Designing a nanobody against a bacterial DUF1659 domain-containing protein

The target, a bacterial DUF1659 domain-containing protein or one domain of it: MAVTKVPGNSILRLVLHVGDSGSGSPILRNRSLTNVKSAASDQDIFDVATALADLQDYPLNGVTRVDNAALIQA

The starting nanobody: EVQVVESGGGLVQPGGSLRLSCAASGFTFDSEIKLIGWYRQAPGNQHERVAIILSSGTTKYPDSVKGRFTISRDNAKNTGYLQMNSLKSEDTAVYYCATVFEENEENFPLYWGQGTQVTVSS

In silico complex, binder last:
């Protein structure tokens, strides 16, 4: 029986710079969009991330796409 | 549980118009819809974003539909709309609505509907 890769939903993670600690170290906060379809293009995902970032004042420190997949034996 | 239901699909002739609706309901927490998006998929193709509208009212469209499609939202009804004018055969696809809610400061779950078929054929 062959092993098949079955893509699961993806996660889009925004990393925001929300302040500095008392010691001056940056405080980062993740905002995660879950249930993103795995077939969504990187460009469309990035466009959604930047659009969401525009709704708030914290600087966008980074955007990460996390893809998941199951391996099954049919 | 939050539910997203698309409606308004159907068969239309080239040059015709359709208006799709996207109703969100079933809230288990007090949250605001941050983004409503419409995506489409024809057989054998990737998902293509056709419109998004933010809670601010800002809209974005790809060149393939710009000038023909208009997204709008009615926040009081938790409903988004996609007005599709000057339809072409290449617009034939299943159209999906996606909504982004703020669950808390860190999590913005995305909910998809089951899709509504749009067929543009003479």

The target site includes strand residues Leu14 and Asn30 to Thr34, a loop from Asn35 to Ser41, and a helical face from Asp44 to Leu55. Numbering runs sequentially along each chain, without an antibody scheme. All structures here are computer models, and every effect on binding is predicted from them, not measured. Substitutions are always in the binder, and each design is built on the incumbent, the best so far. At first that is the starting nanobody, which cannot be placed reliably on the target.

1. In what direction, if any, does Ser56Gly + Phe108Tyr, in CDR2 and CDR3 respectively, move binding? In neither: predicted binding stays put. Removing one hydroxyl-bearing side chain and adding a hydroxyl to another leaves the pose uncertain, and the incumbent stands.

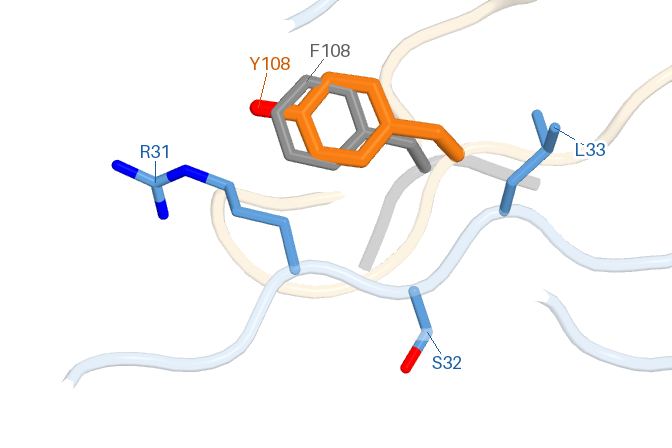
Phe108Tyr, with the old side chain in gray, the new in orange, and target Arg31, Ser32 and Leu33 in blue. Here and below, any dashes link polar atoms that lie close in one sampled model; only those that persist from model to model count as bonds in the text.

2. How does Glu106Asn + Leu110Asn, both in CDR3, alter the interaction? The predicted interaction is diminished. A charge and a hydrophobic side chain disappear together, and without a dependable pose neither loss can be singled out.

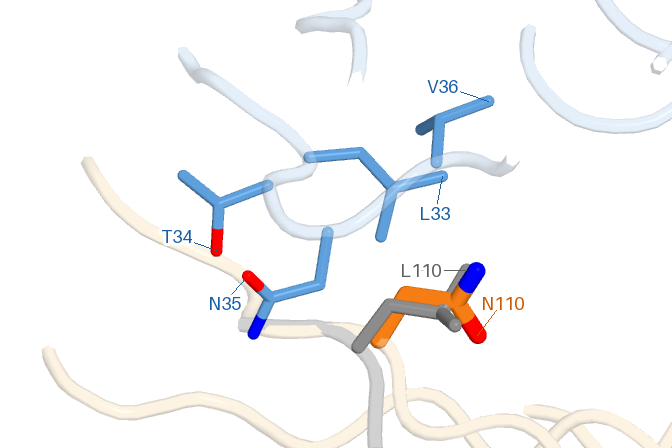
Leu110Asn with target Leu33, Thr34, Asn35 and Val36.

3. What, is the predicted binding consequence of Asn107Gln in CDR3? None. The amide reaches one carbon farther, and the binder's placement remains unresolved.

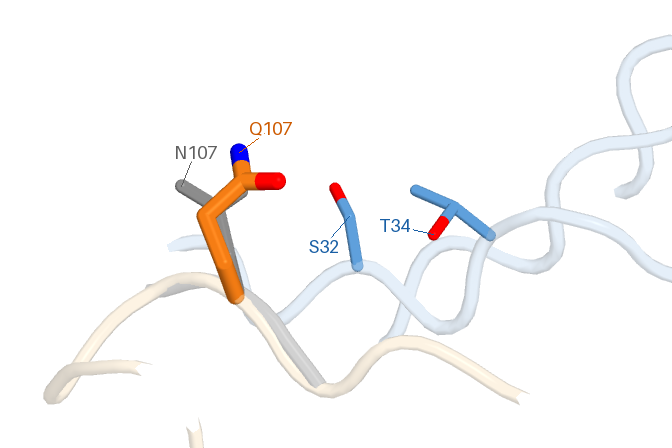
Asn107Gln with target Ser32 and Thr34.

4. Suppose Glu105Lys reverses a charge in CDR3: what happens to binding? Little change is predicted. There is still no trustworthy pose from which to read contacts.

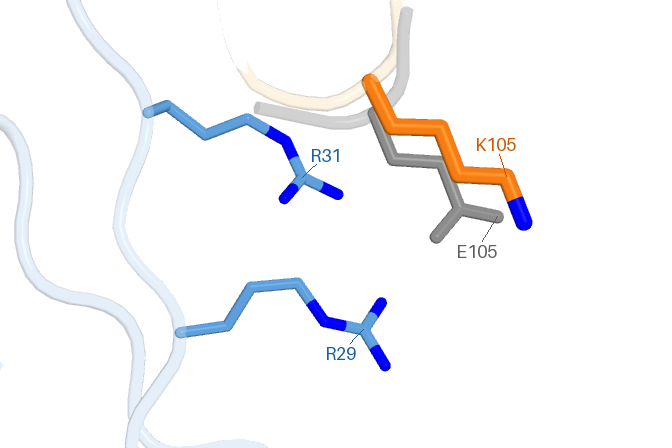
Glu105Lys with target Arg29 and Arg31.

5. Does Leu110Met, replacing a leucine whose contacts are unknown, raise predicted binding? It does, and this design becomes the incumbent. A credible pose emerges, with Met110 lying against target Leu33, Asn35 and Val36. Its backbone hydrogen-bonds to that of Thr34, and it also makes a backbone hydrogen bond with Asn35. Flexible, unbranched methionine plausibly fits the junction of strand and loop better than forked leucine.

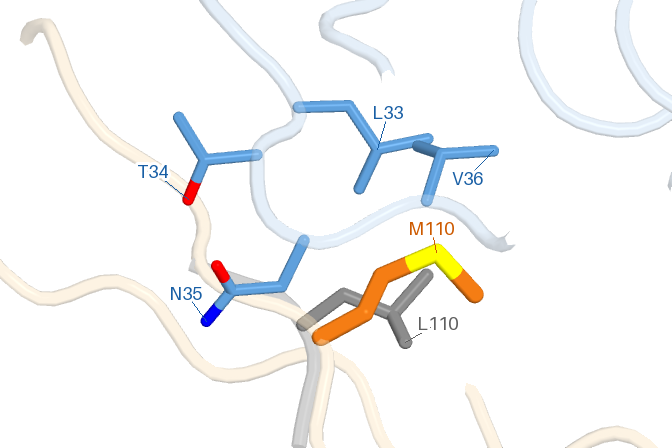
Leu110Met with target Leu33, Thr34, Asn35 and Val36.

6. Ser55 in CDR2 grazes target Leu55, while Phe108 rests on target Arg31 and Leu33 and pairs its backbone with Ser32 and Thr34. Which way does Ser55Phe + Phe108Tyr move binding? Neither way, by prediction. Both new residues repeat the old contacts, so the added ring and hydroxyl apparently find nothing useful to do.

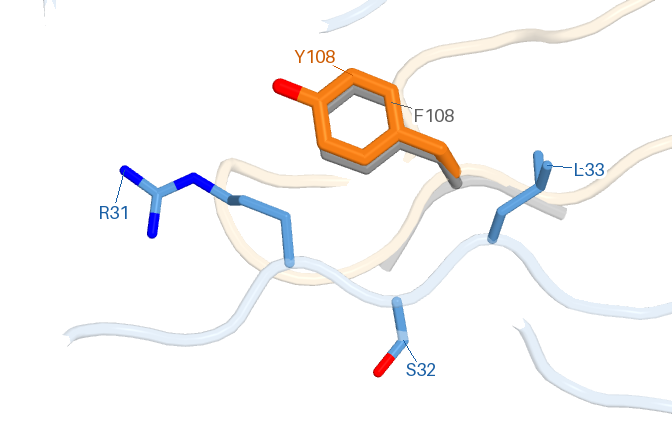
Phe108Tyr with target Arg31, Ser32 and Leu33.

7. Glu106 pairs its backbone with target Ser32, and Met110 covers target Leu33, Asn35 and Val36. How does Glu106Ile + Met110Leu alter the interaction? The computed interaction weakens, and the pose becomes unreliable again. Undoing the gain of design 5 is the likely cause, although Ile106 may contribute.

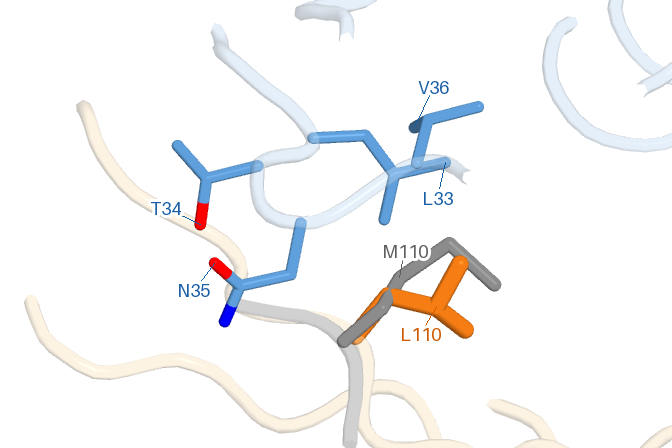
Met110Leu with target Leu33, Thr34, Asn35 and Val36.

8. With the Phe108 ring lying on target Arg31 and Leu33, what verdict describes the predicted effect of Phe108Trp? Negligible, so phenylalanine stays. The larger ring reaches target Leu52, and binder Arg49 gains a salt bridge to target Asp44. However, Trp108 lacks the backbone pairing with Thr34, and binder Met110 loses its packing on Leu33. The gains and losses may cancel.

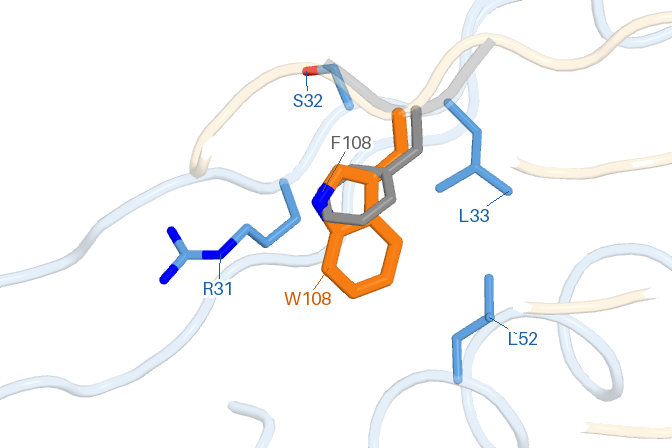
Phe108Trp with target Arg31, Ser32, Leu33 and Leu52.

9. Ile52 in CDR2 only brushes Asp47 and Ala51 on the target helix. If Ile52Asn is introduced, what happens to binding? Very little, the prediction says. Asn52 skims target Val48, and binder Lys60 comes away from target Ala51. These contacts seem too marginal to matter much.

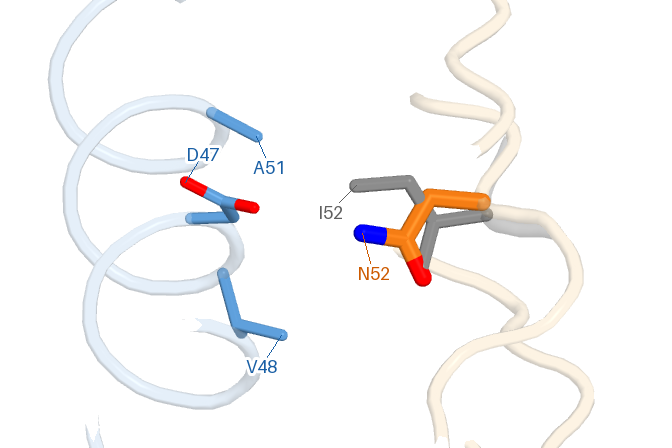
Ile52Asn with target Asp47, Val48 and Ala51.

10. Lys34 in CDR1 makes glancing contact with target Leu52 and Leu55. Does Lys34Val raise binding? It doesn't; predicted binding is flat. Valine suits leucines chemically, but it touches them just as lightly, perhaps because it is too short to bury itself between them.

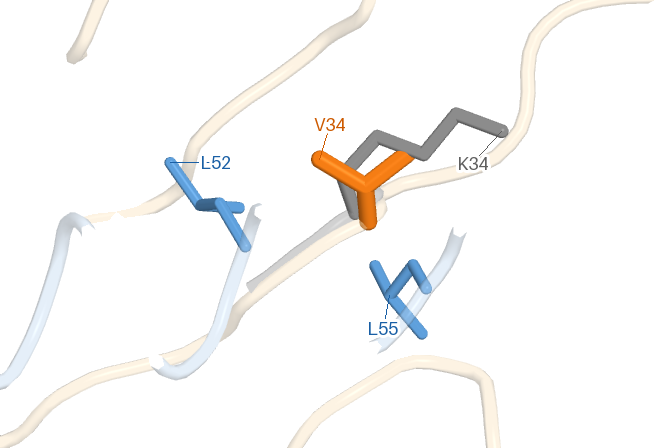
Lys34Val with target Leu52 and Leu55.

11. Met110 still sits against target Leu33, Asn35 and Val36. In what direction does Met110Thr move predicted binding? Downward. The binder can no longer be placed with confidence. Short, polar and branched near the backbone, threonine probably cannot cover the surface that methionine does.

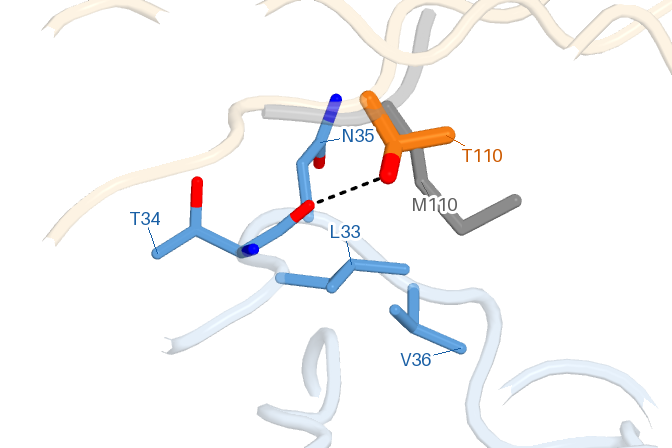
Met110Thr with target Leu33, Thr34, Asn35 and Val36.

12. Ser56 scarcely meets target Leu55, and Pro109 in CDR3 skims target Thr34 and Asn35. What does Ser56Thr + Pro109Ile do to the interaction? The predicted interaction is enhanced, and both substitutions enter the incumbent. The new residues keep those light contacts, with Ile109 also brushing Leu33. Elsewhere, binder Glu102 gains a salt bridge and Asn104 a backbone hydrogen bond, both to target Arg31, and binder Phe108 reaches target Leu52. Binder Lys60 and Met110 lose their packing on target Ala51 and Asn35, respectively. Removing a rigid proline may let CDR3 settle along the strand, but neither substitution is tested alone.

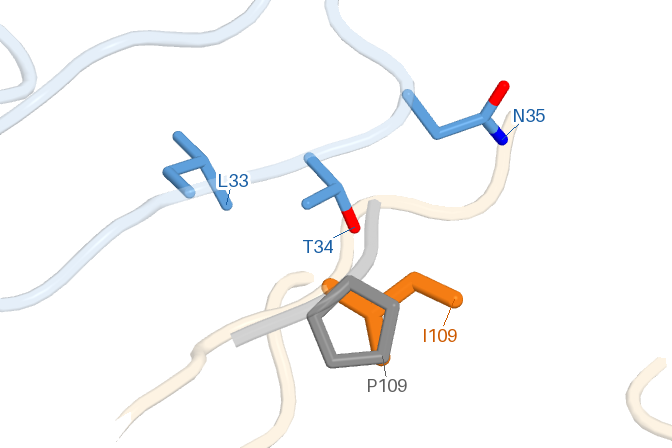
Pro109Ile with target Leu33, Thr34 and Asn35.

13. Phe108 now lies against target Arg31, Leu33 and Leu52. What is the predicted consequence of Phe108Trp here? Improvement, and the incumbent takes it. Trp108 keeps those partners and adds target Leu14, although binder Val100 leaves Leu52 and binder Asn104 loses its bond to Arg31. Unlike in design 8, backbone pairing with both Ser32 and Thr34 survives. The substitutions of design 12 apparently let the larger ring fit without disturbing that pairing.

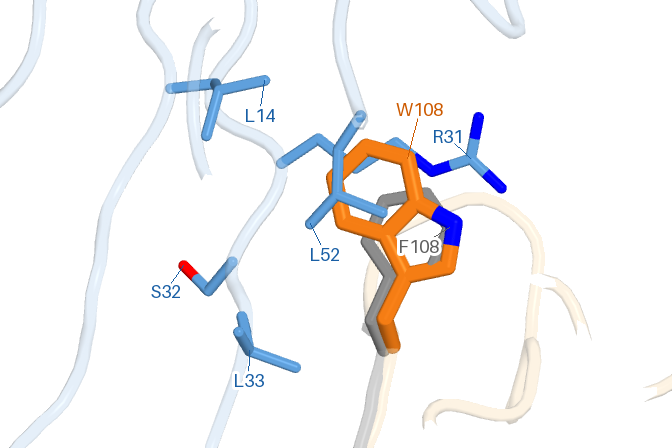
Phe108Trp with target Leu14, Arg31, Ser32, Leu33 and Leu52.

14. The Met110 side chain now rests on target Leu33 and Val36. Suppose Met110Lys is introduced: what becomes of binding? It is expected to weaken. Lysine keeps the backbone bonds and Leu33 but trades Val36 for Asn35, while binder Arg49 loses its backbone hydrogen bond with target Asp44 and its packing on Asp47. Lysine is long and unbranched too, so its charge is the likely mismatch with this nonpolar patch.

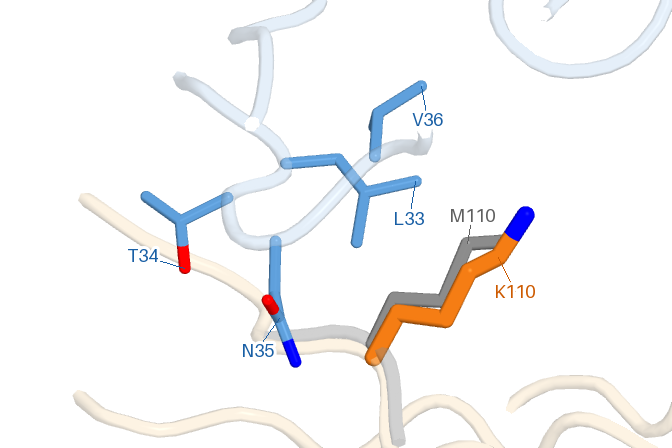
Met110Lys with target Leu33, Thr34, Asn35 and Val36.

15. Glu106 meets target Ser32 backbone to backbone. Does Glu106Gln raise binding? No, computed binding is level. Glutamine makes the same bond, which suggests that the charge is dispensable.

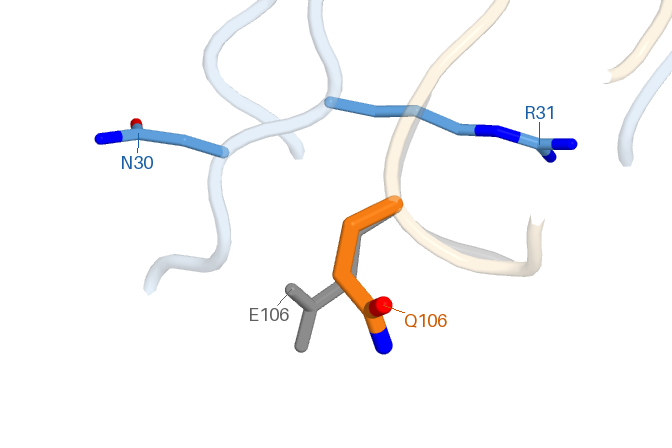
Glu106Gln with target Asn30 and Arg31.

16. Which way does Glu106Thr, at that same partner of target Ser32, move binding? Predicted binding holds steady, and glutamate stays. The bond persists with a shorter, branched side chain, as is reasonable for a contact made by main-chain atoms.

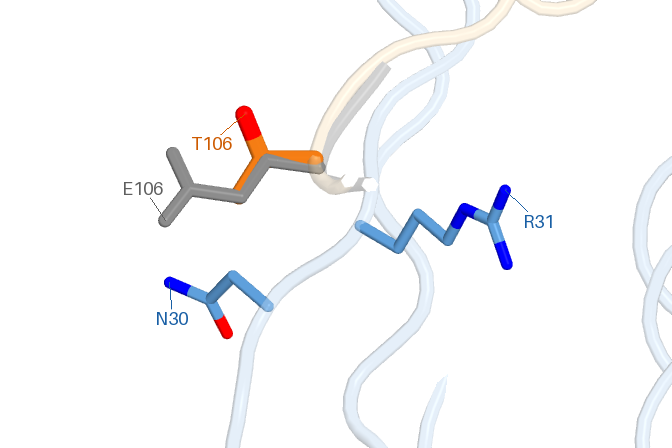
Glu106Thr with target Asn30 and Arg31.

17. Ile33 in CDR1 has no consistent target contact, whereas Trp108 touches target Leu14, Arg31, Leu33 and Leu52. How does Ile33Leu + Trp108Phe alter the interaction? The modelled interaction is diminished. The new leucine finds no steady partner either, Phe108 misses Leu14, and binder Arg49 loses its packing on target Asp44. Binder Tyr39 picks up Asp44, and binder Val100 and Asn104 recover their earlier contacts, evidently without compensating. Given design 13, the smaller ring is the probable cause.

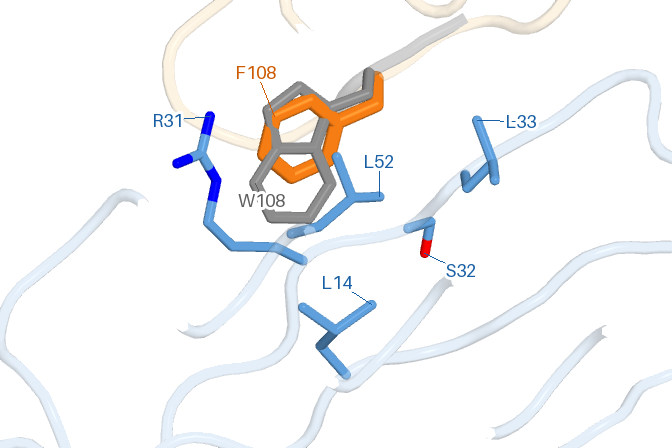
Trp108Phe with target Leu14, Arg31, Ser32, Leu33 and Leu52.

18. Trp108 and Met110 share target Leu33, and reach target Leu14 and Val36 respectively. What verdict describes the predicted consequence of Trp108Phe + Met110Leu? Decline. Backbone pairing with the strand holds, but the Leu14 and Val36 contacts vanish, along with a further hydrogen bond from position 108 to Thr34. Reduced nonpolar contact is a likely reason, though leucine's share cannot be separated from the expected cost of losing tryptophan.

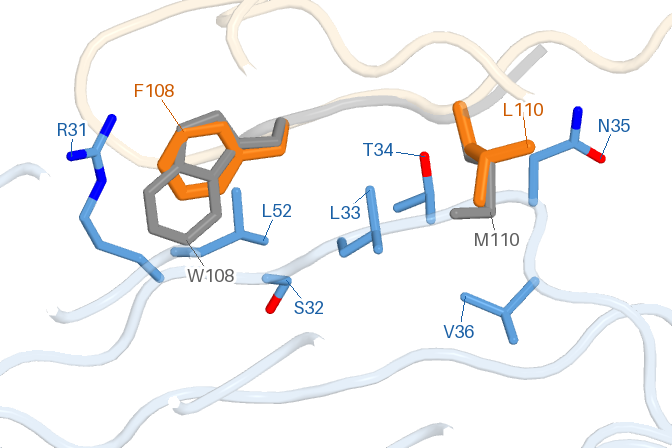
Trp108Phe + Met110Leu with target Arg31 through Val36 and Leu52.

The overall best is design 13, carrying Ser56Thr + Phe108Trp + Pro109Ile + Leu110Met. It is predicted to bind far better than the starting nanobody, and its interface is modelled with moderate confidence.

Its sequence: EVQVVESGGGLVQPGGSLRLSCAASGFTFDSEIKLIGWYRQAPGNQHERVAIILSTGTTKYPDSVKGRFTISRDNAKNTGYLQMNSLKSEDTAVYYCATVFEENEENWIMYWGQGTQVTVSS

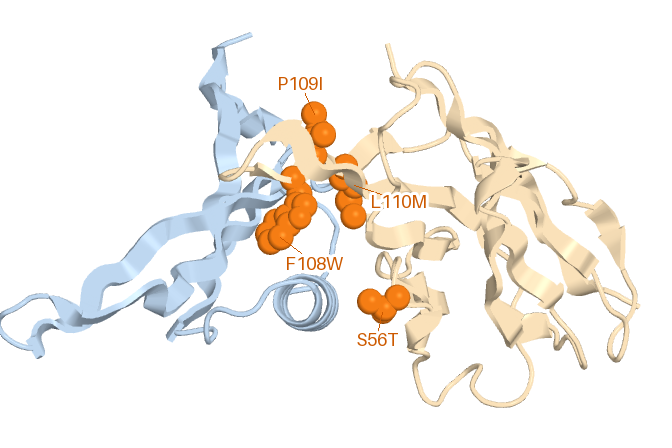
The whole final complex, with the target in pale blue, the binder in pale orange, and side chains that differ from the start as orange spheres.

What, then, does this target want? The predictions favor a CDR3 that runs along the target strand, pairing the backbone of binder positions 106, 108 and 110 with target Ser32 and Thr34. At 110 they favor methionine, long, unbranched and nonpolar, against target Leu33 and Val36. At 108 they favor an aromatic ring, with tryptophan reaching target Leu14 and pulling ahead once binder Thr56 and Ile109 are present.

Around this core in the model, binder Glu102 and Arg49 form salt bridges with target Arg31 and Asp47, respectively. Binder Lys34 and Leu54 lean on the helix, and framework His47 and Trp112 meet the target loop. Of these, only Lys34 is varied, with little effect. Position 106 likewise accepts glutamine or threonine, and changes at the fringe positions 52 and 55 bring no predicted gain. The predictions argue against a short, branched or charged side chain at 110, and against shrinking the ring at 108 once the binder accommodates tryptophan.